Interviewer: What chemical problem does this site pose?

Designer: The target is a bacterial OmpR/PhoB-type domain-containing protein. Its helices mix greasy leucines and aromatic rings with small hydroxyl groups and lysines, so a nanobody has to cover hydrophobic surface without stranding polar groups. Every structure and binding outcome here is a prediction from modeling, not a measurement.

Interviewer: The target sequence is: MLEISLHRPDRIIFEGKEVKVTTIGFSLLYLLAQHRGQVVSYKDILKKLWKDEDVAIYTQINYHICRIRKDISKAINNKSRYVKKIRIIFKTVPGRGLMLDIKEKELETNF

The starting nanobody is: QVQLVESGGGLVQPGRSLRLSCAASGYTGSILVMAWYRQAPGKQRELVASIYLGGWTLYADSVKGRFTISRDNGKNTVYLQMNSLKPEDTAVYYCNVDFGDYWGQGTQVTVSS

Here is the predicted structure of the unmutated complex.
């Protein structure tokens, strides 16, 4: 169960645990949640968040998703049974973009 | 030091409109996201709308279709056009930058017949 609330944009809830996230991390997760189960291209991510005034590149976007996975893993005490699940849900699709690969019943967005 | 100054609140009748504005000063560099929150008496502060540097907007379900957020990146100023106001919109409205912990005094919006 993943919960993302616009009312608390400094954190998410994963498997009942609060996970603090950065402003970019939350923004990325919320964008991916709007397209649950679909790849959001690197180009679309860059355009929506940063426009021409930001020098973000594909490696910076991949850094942010990796940071999200690490922060979640740390919040659940680095339990090995979740490592594979985290990478499957918070998915990098090489050369294409990112996807929140989670079933609708396992995702709750507030607003 | 960052300062946020909200303005444009007031007392209006249901169905009327108000436009809020907020100027952010003392900020160095680009602001990724600017947002409006509101807090009604006895309730927790809630997000109303946000707008990203790239123009992507997010709205709470309760205001979608009635409120429009916009920003002037050259002035670091965010606006909230509030149409079809309802008594349930009564609150102190606060702007926020980069989902940070700093809050100004806010601007009171009261919708009452």
């Amino acid at each position: 169960m993943l919960e993302i609330s616009l009312h608390r944009p400094d954190r998410i809830i994963f498997e009942g645990k609060e996970v603090k996230v950065t402003t970019i991390g939350f923004s990325l997760l919320y964008l991916l949640a709007q397209h649950r189960g679909q790849v959001v291209s690197y180009k679309d991510i860059l355009k929506k968040l940063w426009k021409d005034e930001d020098v973000a590149i594909y490696t910076q976007i991949n850094y942010h998703i990796c940071r999200i996975r690490k922060d979640i893993s740390k919040a659940i005490n680095n339990k090995s049974r979740y490592v594979k699940k985290i990478r499957i849900i918070f998915k990098t699709v090489p050369g294409r973009g990112l996807m929140l690969d989670i079933k609708e019943k396992e995702l709750e967005t507030n607003f | 030091q960052v300062q946020l100054v909200e303005s444009g609140g007031g007392l209006v009748q249901p169905g009327r409109s108000l436009r809020l504005s907020c100027a952010a000063s003392g900020y160095t560099g680009s602001i990724l996201v600017m947002a409006w929150y509101r807090q009604a008496p006895g309730k927790q502060r809630e997000l109303v709308a946000s707008i990203y540097l790239g123009g992507w907007t997010l709205y709470a379900d309760s205001v979608k279709g009635r409120f429009t957020i916009s920003r002037d990146n050259g002035k670091n100023t965010v606006y909230l056009q509030m149409n079809s106001l309802k008594p349930e919109d009564t609150a102190v409205y606060y702007c926020n930058v980069d989902f940070g912990d700093y809050w100004g005094q806010g601007t009171q919006v009261t919708v009452s017949s």

How do they meet?

Designer: Numbering runs sequentially along each chain, not by an antibody scheme. In the binder's CDR1, L32 rests on target I24, L49 and W50. In CDR2, Y52 hydrogen-bonds to target S27, while W56 and L58 lie against Y30. CDR3 reaches target P9 and T23, and the framework meets L6 and H7.

Interviewer: Does L53→K/L58→D, in the binder's CDR2, compromise binding?

Designer: No, it's a predicted improvement and becomes the current lead. Position 53 only grazes target L49, W50 and K51, before and after. D58 trades leucine's packing on target L6 and Y30 for a hydrogen bond to Y30 and contact with F111. Polar residues may suit these edges, but neither mutation can take the credit alone.

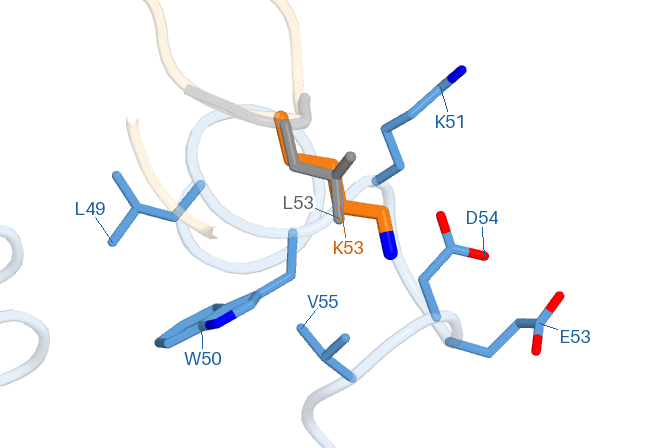
L53→K beside target L49, W50 and K51, with the old side chain gray, the new one orange and target residues blue. Each close-up shows one of several predicted models, with close polar atoms joined by dashes; the description keeps to bonds found in a majority of the models.

Interviewer: Can L32→K/W56→V out-bind the current lead?

Designer: No, it's predicted to fall far short, with no reliable pose. Binder L32 covered target T23, I24, L49 and W50, and W56 spanned Y30, L31, Q34, K48 and L49. Burying a charge and shrinking a broad ring could each be costly.

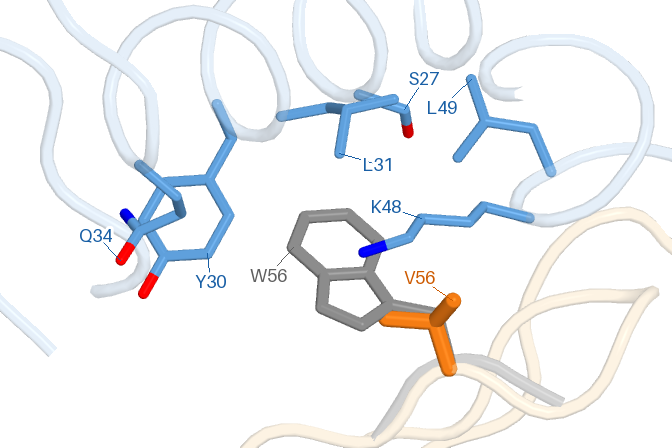
W56→V, laid onto the earlier pose, near target Y30, L31 and L49.

Interviewer: Claim: Y52→V makes a better binder. Agree or disagree?

Designer: Disagree; predicted binding is far worse, and the model can't place the nanobody confidently. The tyrosine hydrogen-bonded to target S27 and packed against S27 and L49. Valine has no hydroxyl and probably lacks the reach.

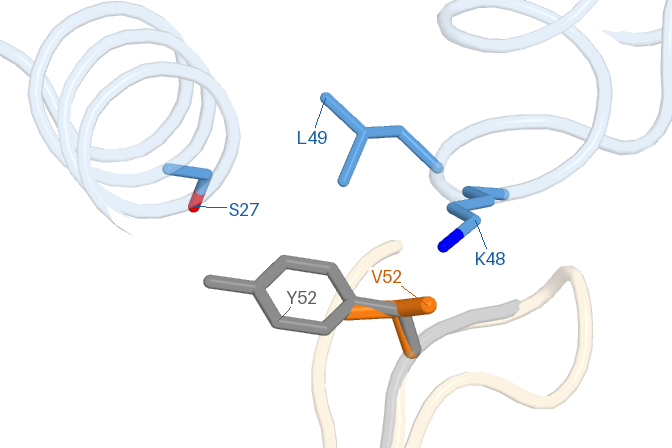
Y52→V, laid onto the earlier pose, near target S27 and L49.

Interviewer: Does L32→I/V33→L, in CDR1, impair binding?

Designer: Yes, severely in the prediction, and no convincing complex forms. Binder L32 sat on the target's hydrophobic patch, while V33 just brushed T23. Both replacements stay greasy, so shape is the likelier problem, though I can't say at which position.

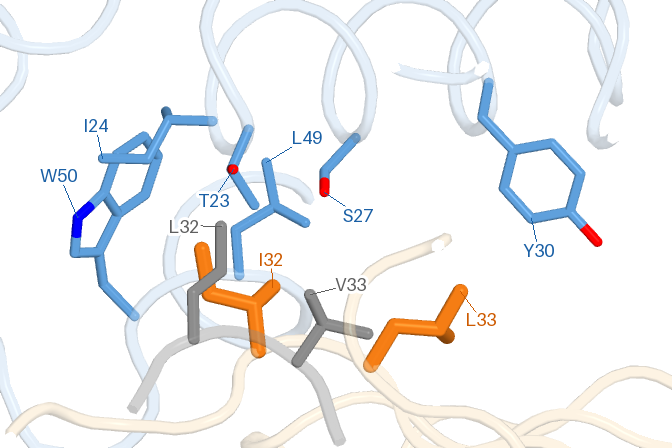
L32→I/V33→L near target T23, I24, L49 and W50.

Interviewer: Were the binder to carry S30→R/Y52→F, how would it fare?

Designer: Likely far worse than the current lead, with no dependable pose. Binder S30 had no stable target contact, and phenylalanine lacks the hydroxyl that Y52 offered target S27. That loss is a plausible cause, but the arginine could contribute.

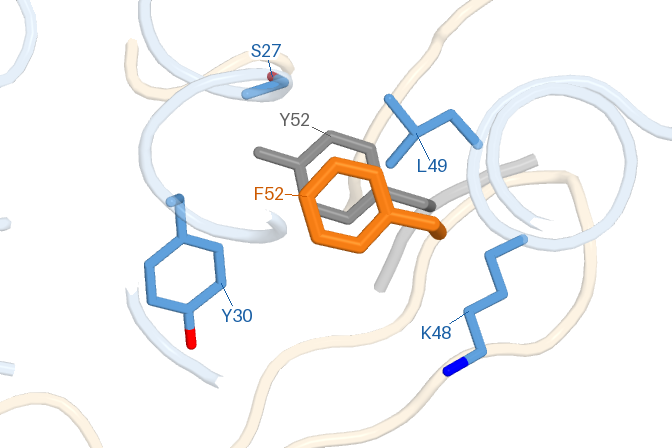
Y52→F near target S27 and L49.

Interviewer: Does V33→I/G54→S compromise binding?

Designer: Yes, the predicted loss is large. I33 still only skims target T23. Binder G54 lay lightly along target residues 47 to 51, and serine adds a hydrogen bond to the K48 backbone, while binder L32 loses T23. An extra hydrogen bond may not repay disturbing a close fit.

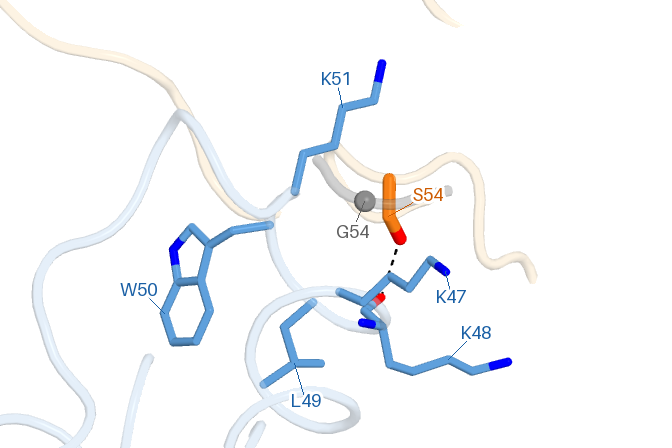
G54→S beside target K47 through K51.

Interviewer: Can W56→Y out-bind the current lead?

Designer: No, it's expected to fall far short, and the pose becomes uncertain. Tryptophan bridged target Y30 and L31 to K48 and L49. Tyrosine's smaller ring presumably can't cover that span, so aromatic character alone seems insufficient.

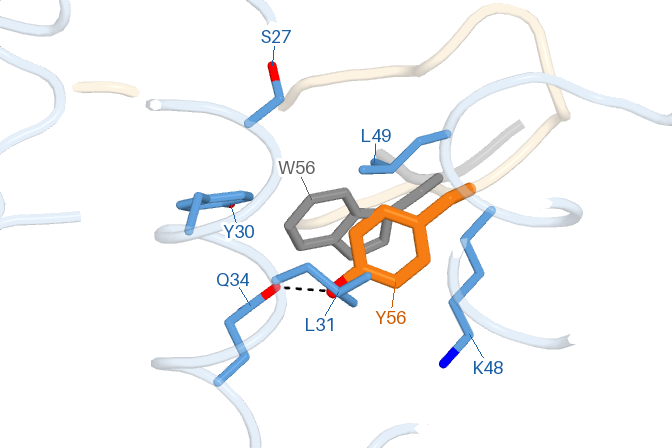
W56→Y near target Y30, L31, K48 and L49.

Interviewer: Claim: G55→N/Y59→W, both in CDR2, binds better. Agree?

Designer: Disagree; it's predicted to bind worse. Position 55 stays at the fringe of target K48, and W59 loses the tyrosine's faint contact with F111. Framework Y37 and L47 gain hydrogen bonds to target L6 and H7, while binder L32 slips off T23. These mixed changes don't clearly explain the decline.

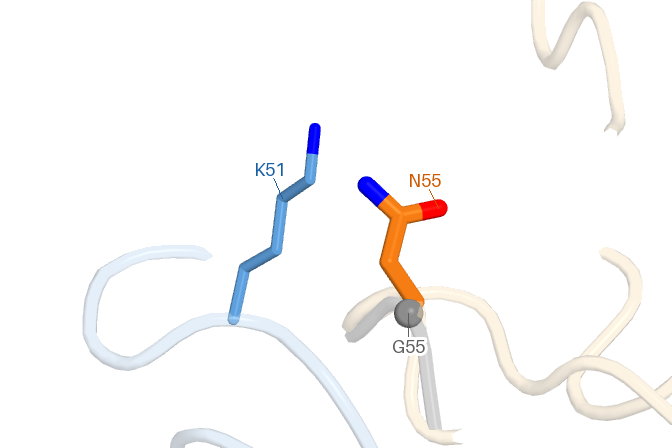
G55→N near target K51.

Interviewer: Does L32→F impair binding?

Designer: No, it improves predicted binding, and this design becomes the current lead. Phenylalanine keeps leucine's contacts with target T23, I24, L49 and W50 and adds S27. Binder D58 also settles against target Y30, and F99 against T23. The broad nonpolar ring probably fills the patch more completely.

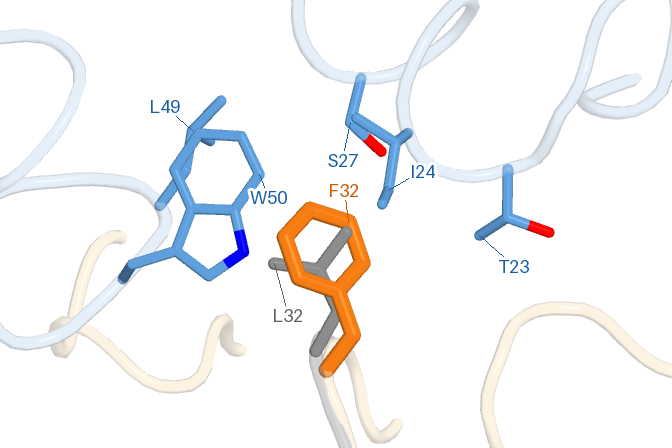
L32→F among target T23, I24, S27, L49 and W50.

Interviewer: How would the binder fare with V33→T?

Designer: Likely far worse. Both residues barely reach target T23, so the contacts don't explain it. Valine may support the nanobody's own loop, where size and hydrophobicity could both matter.

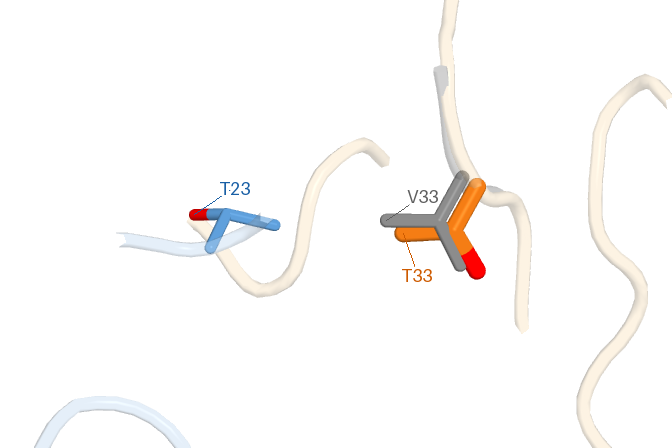
V33→T near target T23.

Interviewer: Does Y52→H compromise binding?

Designer: Yes, heavily, according to the model. Yet histidine keeps the hydrogen bond to target S27 and the packing on S27 and L49; only binder W56's contact with Q34 goes. I infer that tyrosine's size and geometry matter beyond simply making that bond.

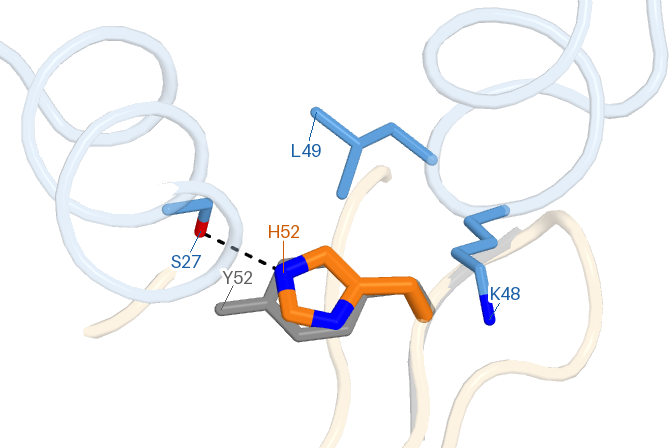
Y52→H beside target S27 and L49.

Interviewer: Can G54→V out-bind the current lead?

Designer: No, it falls far short in the prediction, with no trustworthy pose. In the current lead, binder G54 makes a backbone-to-backbone hydrogen bond with target L49. So close an approach probably leaves little room for a side chain.

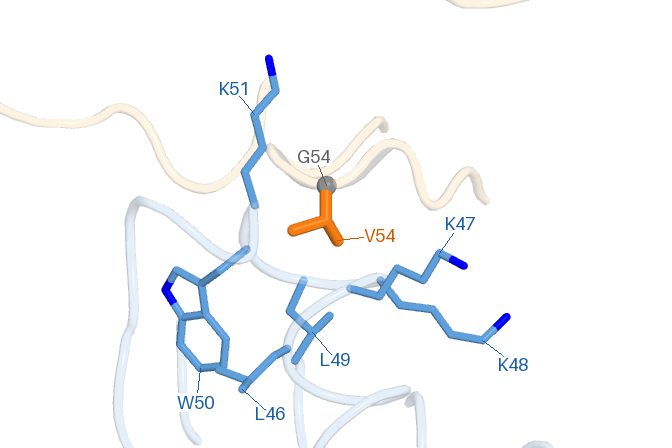
G54→V, laid onto the earlier pose, beside target K48, L49 and W50.

Interviewer: Claim: with F32 now present, Y52→V binds better. Agree?

Designer: Disagree; it's again predicted to be far worse, without a settled pose. The larger residue at 32 apparently can't replace tyrosine's hold on target S27 and L49.

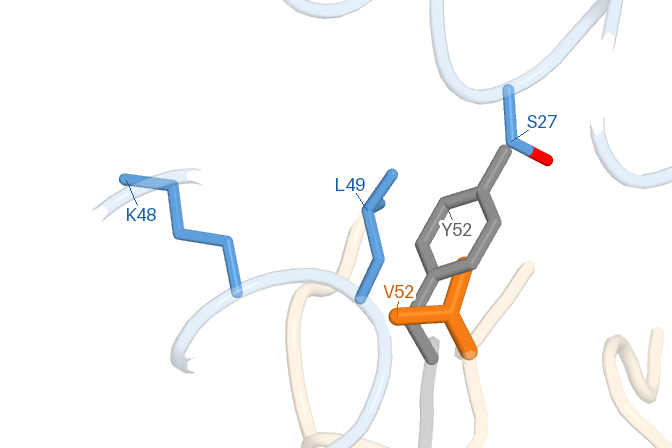
Y52→V near target S27, K48 and L49.

Interviewer: Does Y52→F/K53→R impair binding?

Designer: Yes, predicted binding drops sharply. F52 packs on target S27, Y30 and L49 but has no hydrogen bond, and R53 leans on K51, which the lysine only grazed. CDR3 gains some packing, but binder G54 loses its bond to L49 and F32 loses T23. The missing hydroxyl may unseat the loop, though arginine's share is unknown.

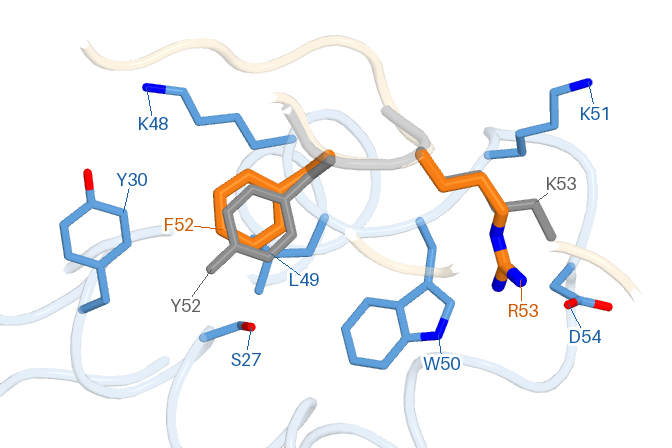
Y52→F/K53→R near target S27, Y30, L49 and K51.

Interviewer: Were the binder to carry D58→T/F99→L, how would it fare?

Designer: Likely better, and it becomes the current lead. T58 keeps packing on target Y30, giving up aspartate's hydrogen bond and its contact with F111. In CDR3, L99 retains target P9 and T23 and adds F26, while framework L47 regains a backbone hydrogen bond to H7. Leucine may fit that hydrophobic corner more snugly, but the two mutations aren't separable here.

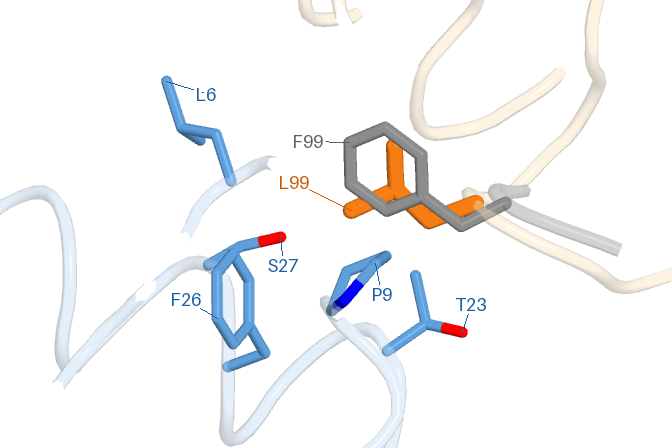
F99→L among target P9, T23 and F26.

Interviewer: Does G54→M/D98→T compromise binding?

Designer: Yes, the modeled loss is large, and no clear pose emerges. Binder G54 bonded to the backbone of target L49, and D98 made a backbone hydrogen bond with T23. Crowding at 54 would fit the serine and valine results, though threonine could also hurt.

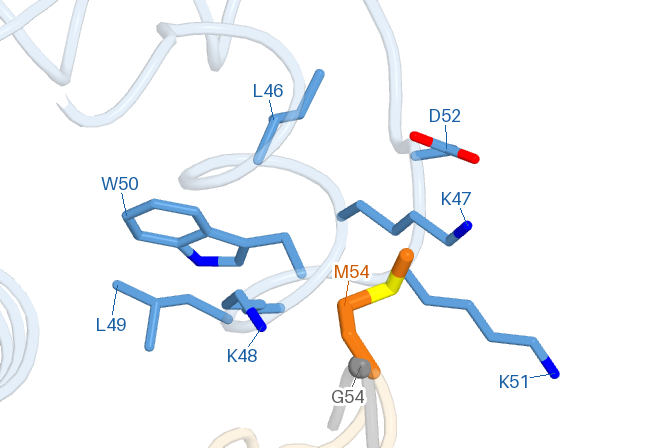
G54→M, laid onto the earlier pose, beside target K48, L49 and W50.

Interviewer: Can G55→R out-bind the current lead?

Designer: No, it's predicted to fall short. Arginine, like glycine, hardly meets target K48, although binder K53 now packs on W50. The contacts offer no clear cause; the turn may prefer glycine's flexibility.

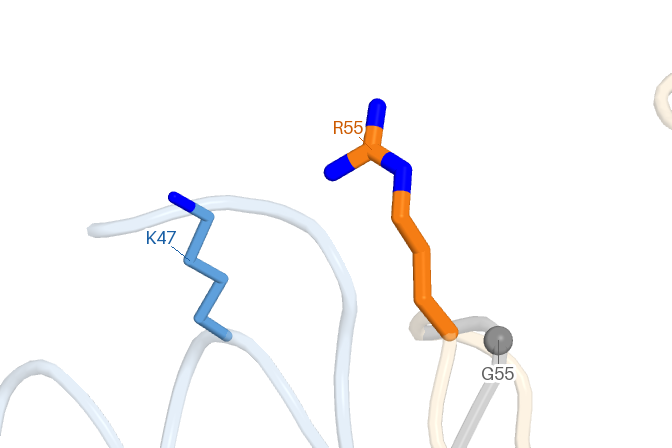
G55→R near target K47.

Interviewer: Claim: F32→Y/Y52→I binds better. Agree?

Designer: Disagree; it's expected to be far worse, with no credible pose. The design adds a hydroxyl where binder F32 covered target I24, L49 and W50, and removes the ring and hydroxyl that Y52 presented to S27. Either could be responsible.

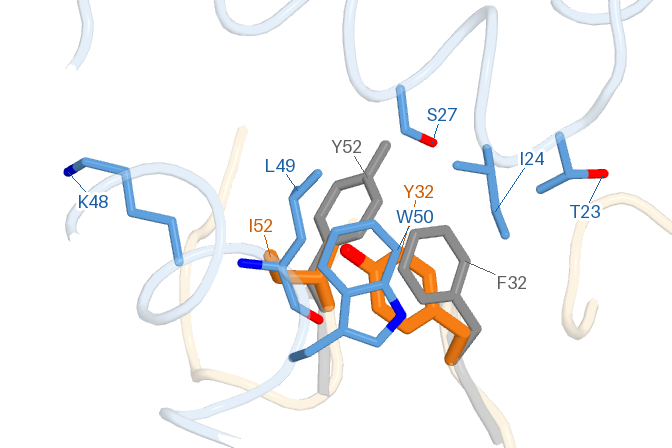
F32→Y/Y52→I, laid onto the earlier pose, near target I24, S27, L49 and W50.

Interviewer: Does Y52→R/G55→Q impair binding?

Designer: Yes, predicted binding is greatly impaired, and the pose can't be pinned down. A flexible cation probably can't reproduce tyrosine's fit against target S27 and L49. Glutamine also replaces the glycine near target K48, so the blame may be shared.

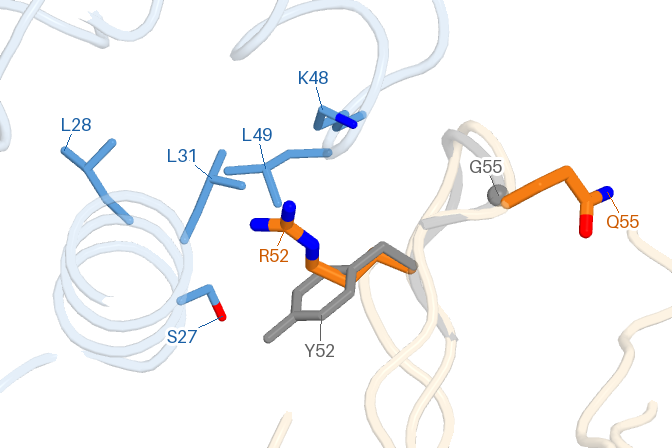
Y52→R/G55→Q, laid onto the earlier pose, near target S27, K48 and L49.

Interviewer: Which design is best overall?

Designer: The one carrying L32→F/L53→K/L58→T/F99→L relative to the start. It's predicted to bind far better than the starting nanobody, with a moderately confident interface.

Its sequence is: QVQLVESGGGLVQPGRSLRLSCAASGYTGSIFVMAWYRQAPGKQRELVASIYKGGWTTYADSVKGRFTISRDNGKNTVYLQMNSLKPEDTAVYYCNVDLGDYWGQGTQVTVSS

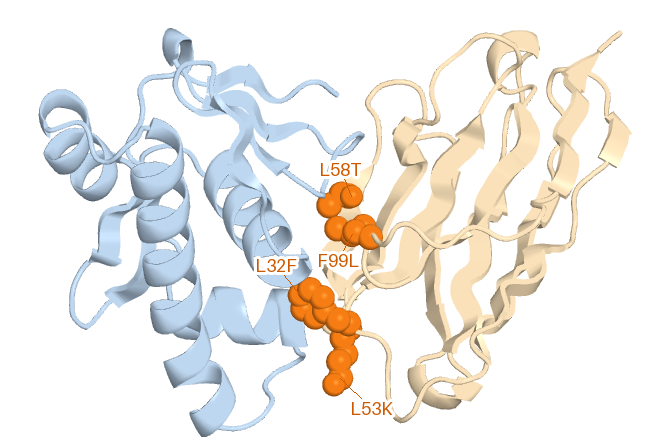
The final complex, with the target pale blue, the binder pale orange and side chains that differ from the start as orange spheres.

Interviewer: What does this target want from a binder?

Designer: The predictions favor a nonpolar ring at binder position 32, covering target I24, L49 and W50. They favor tyrosine at 52 for both packing and the hydrogen bond to S27, glycine at 54 for the close backbone approach to L49, and tryptophan at 56 across Y30, L31, K48 and L49. Leucine at 99 against P9, T23 and F26, threonine at 58 against Y30 and lysine at 53 also appear suitable, though each arrived in a pair. Backbone hydrogen bonds from binder L47 to H7 and D98 to T23 complete the interface.

The predictions argue against replacing Y52, shrinking W56, adding side chains at 54 or 55, or altering V33 despite its slight contact. Charge or a hydroxyl at 32 is suspect too, though neither was examined alone. Close fit seems to count for more here than an extra hydrogen bond.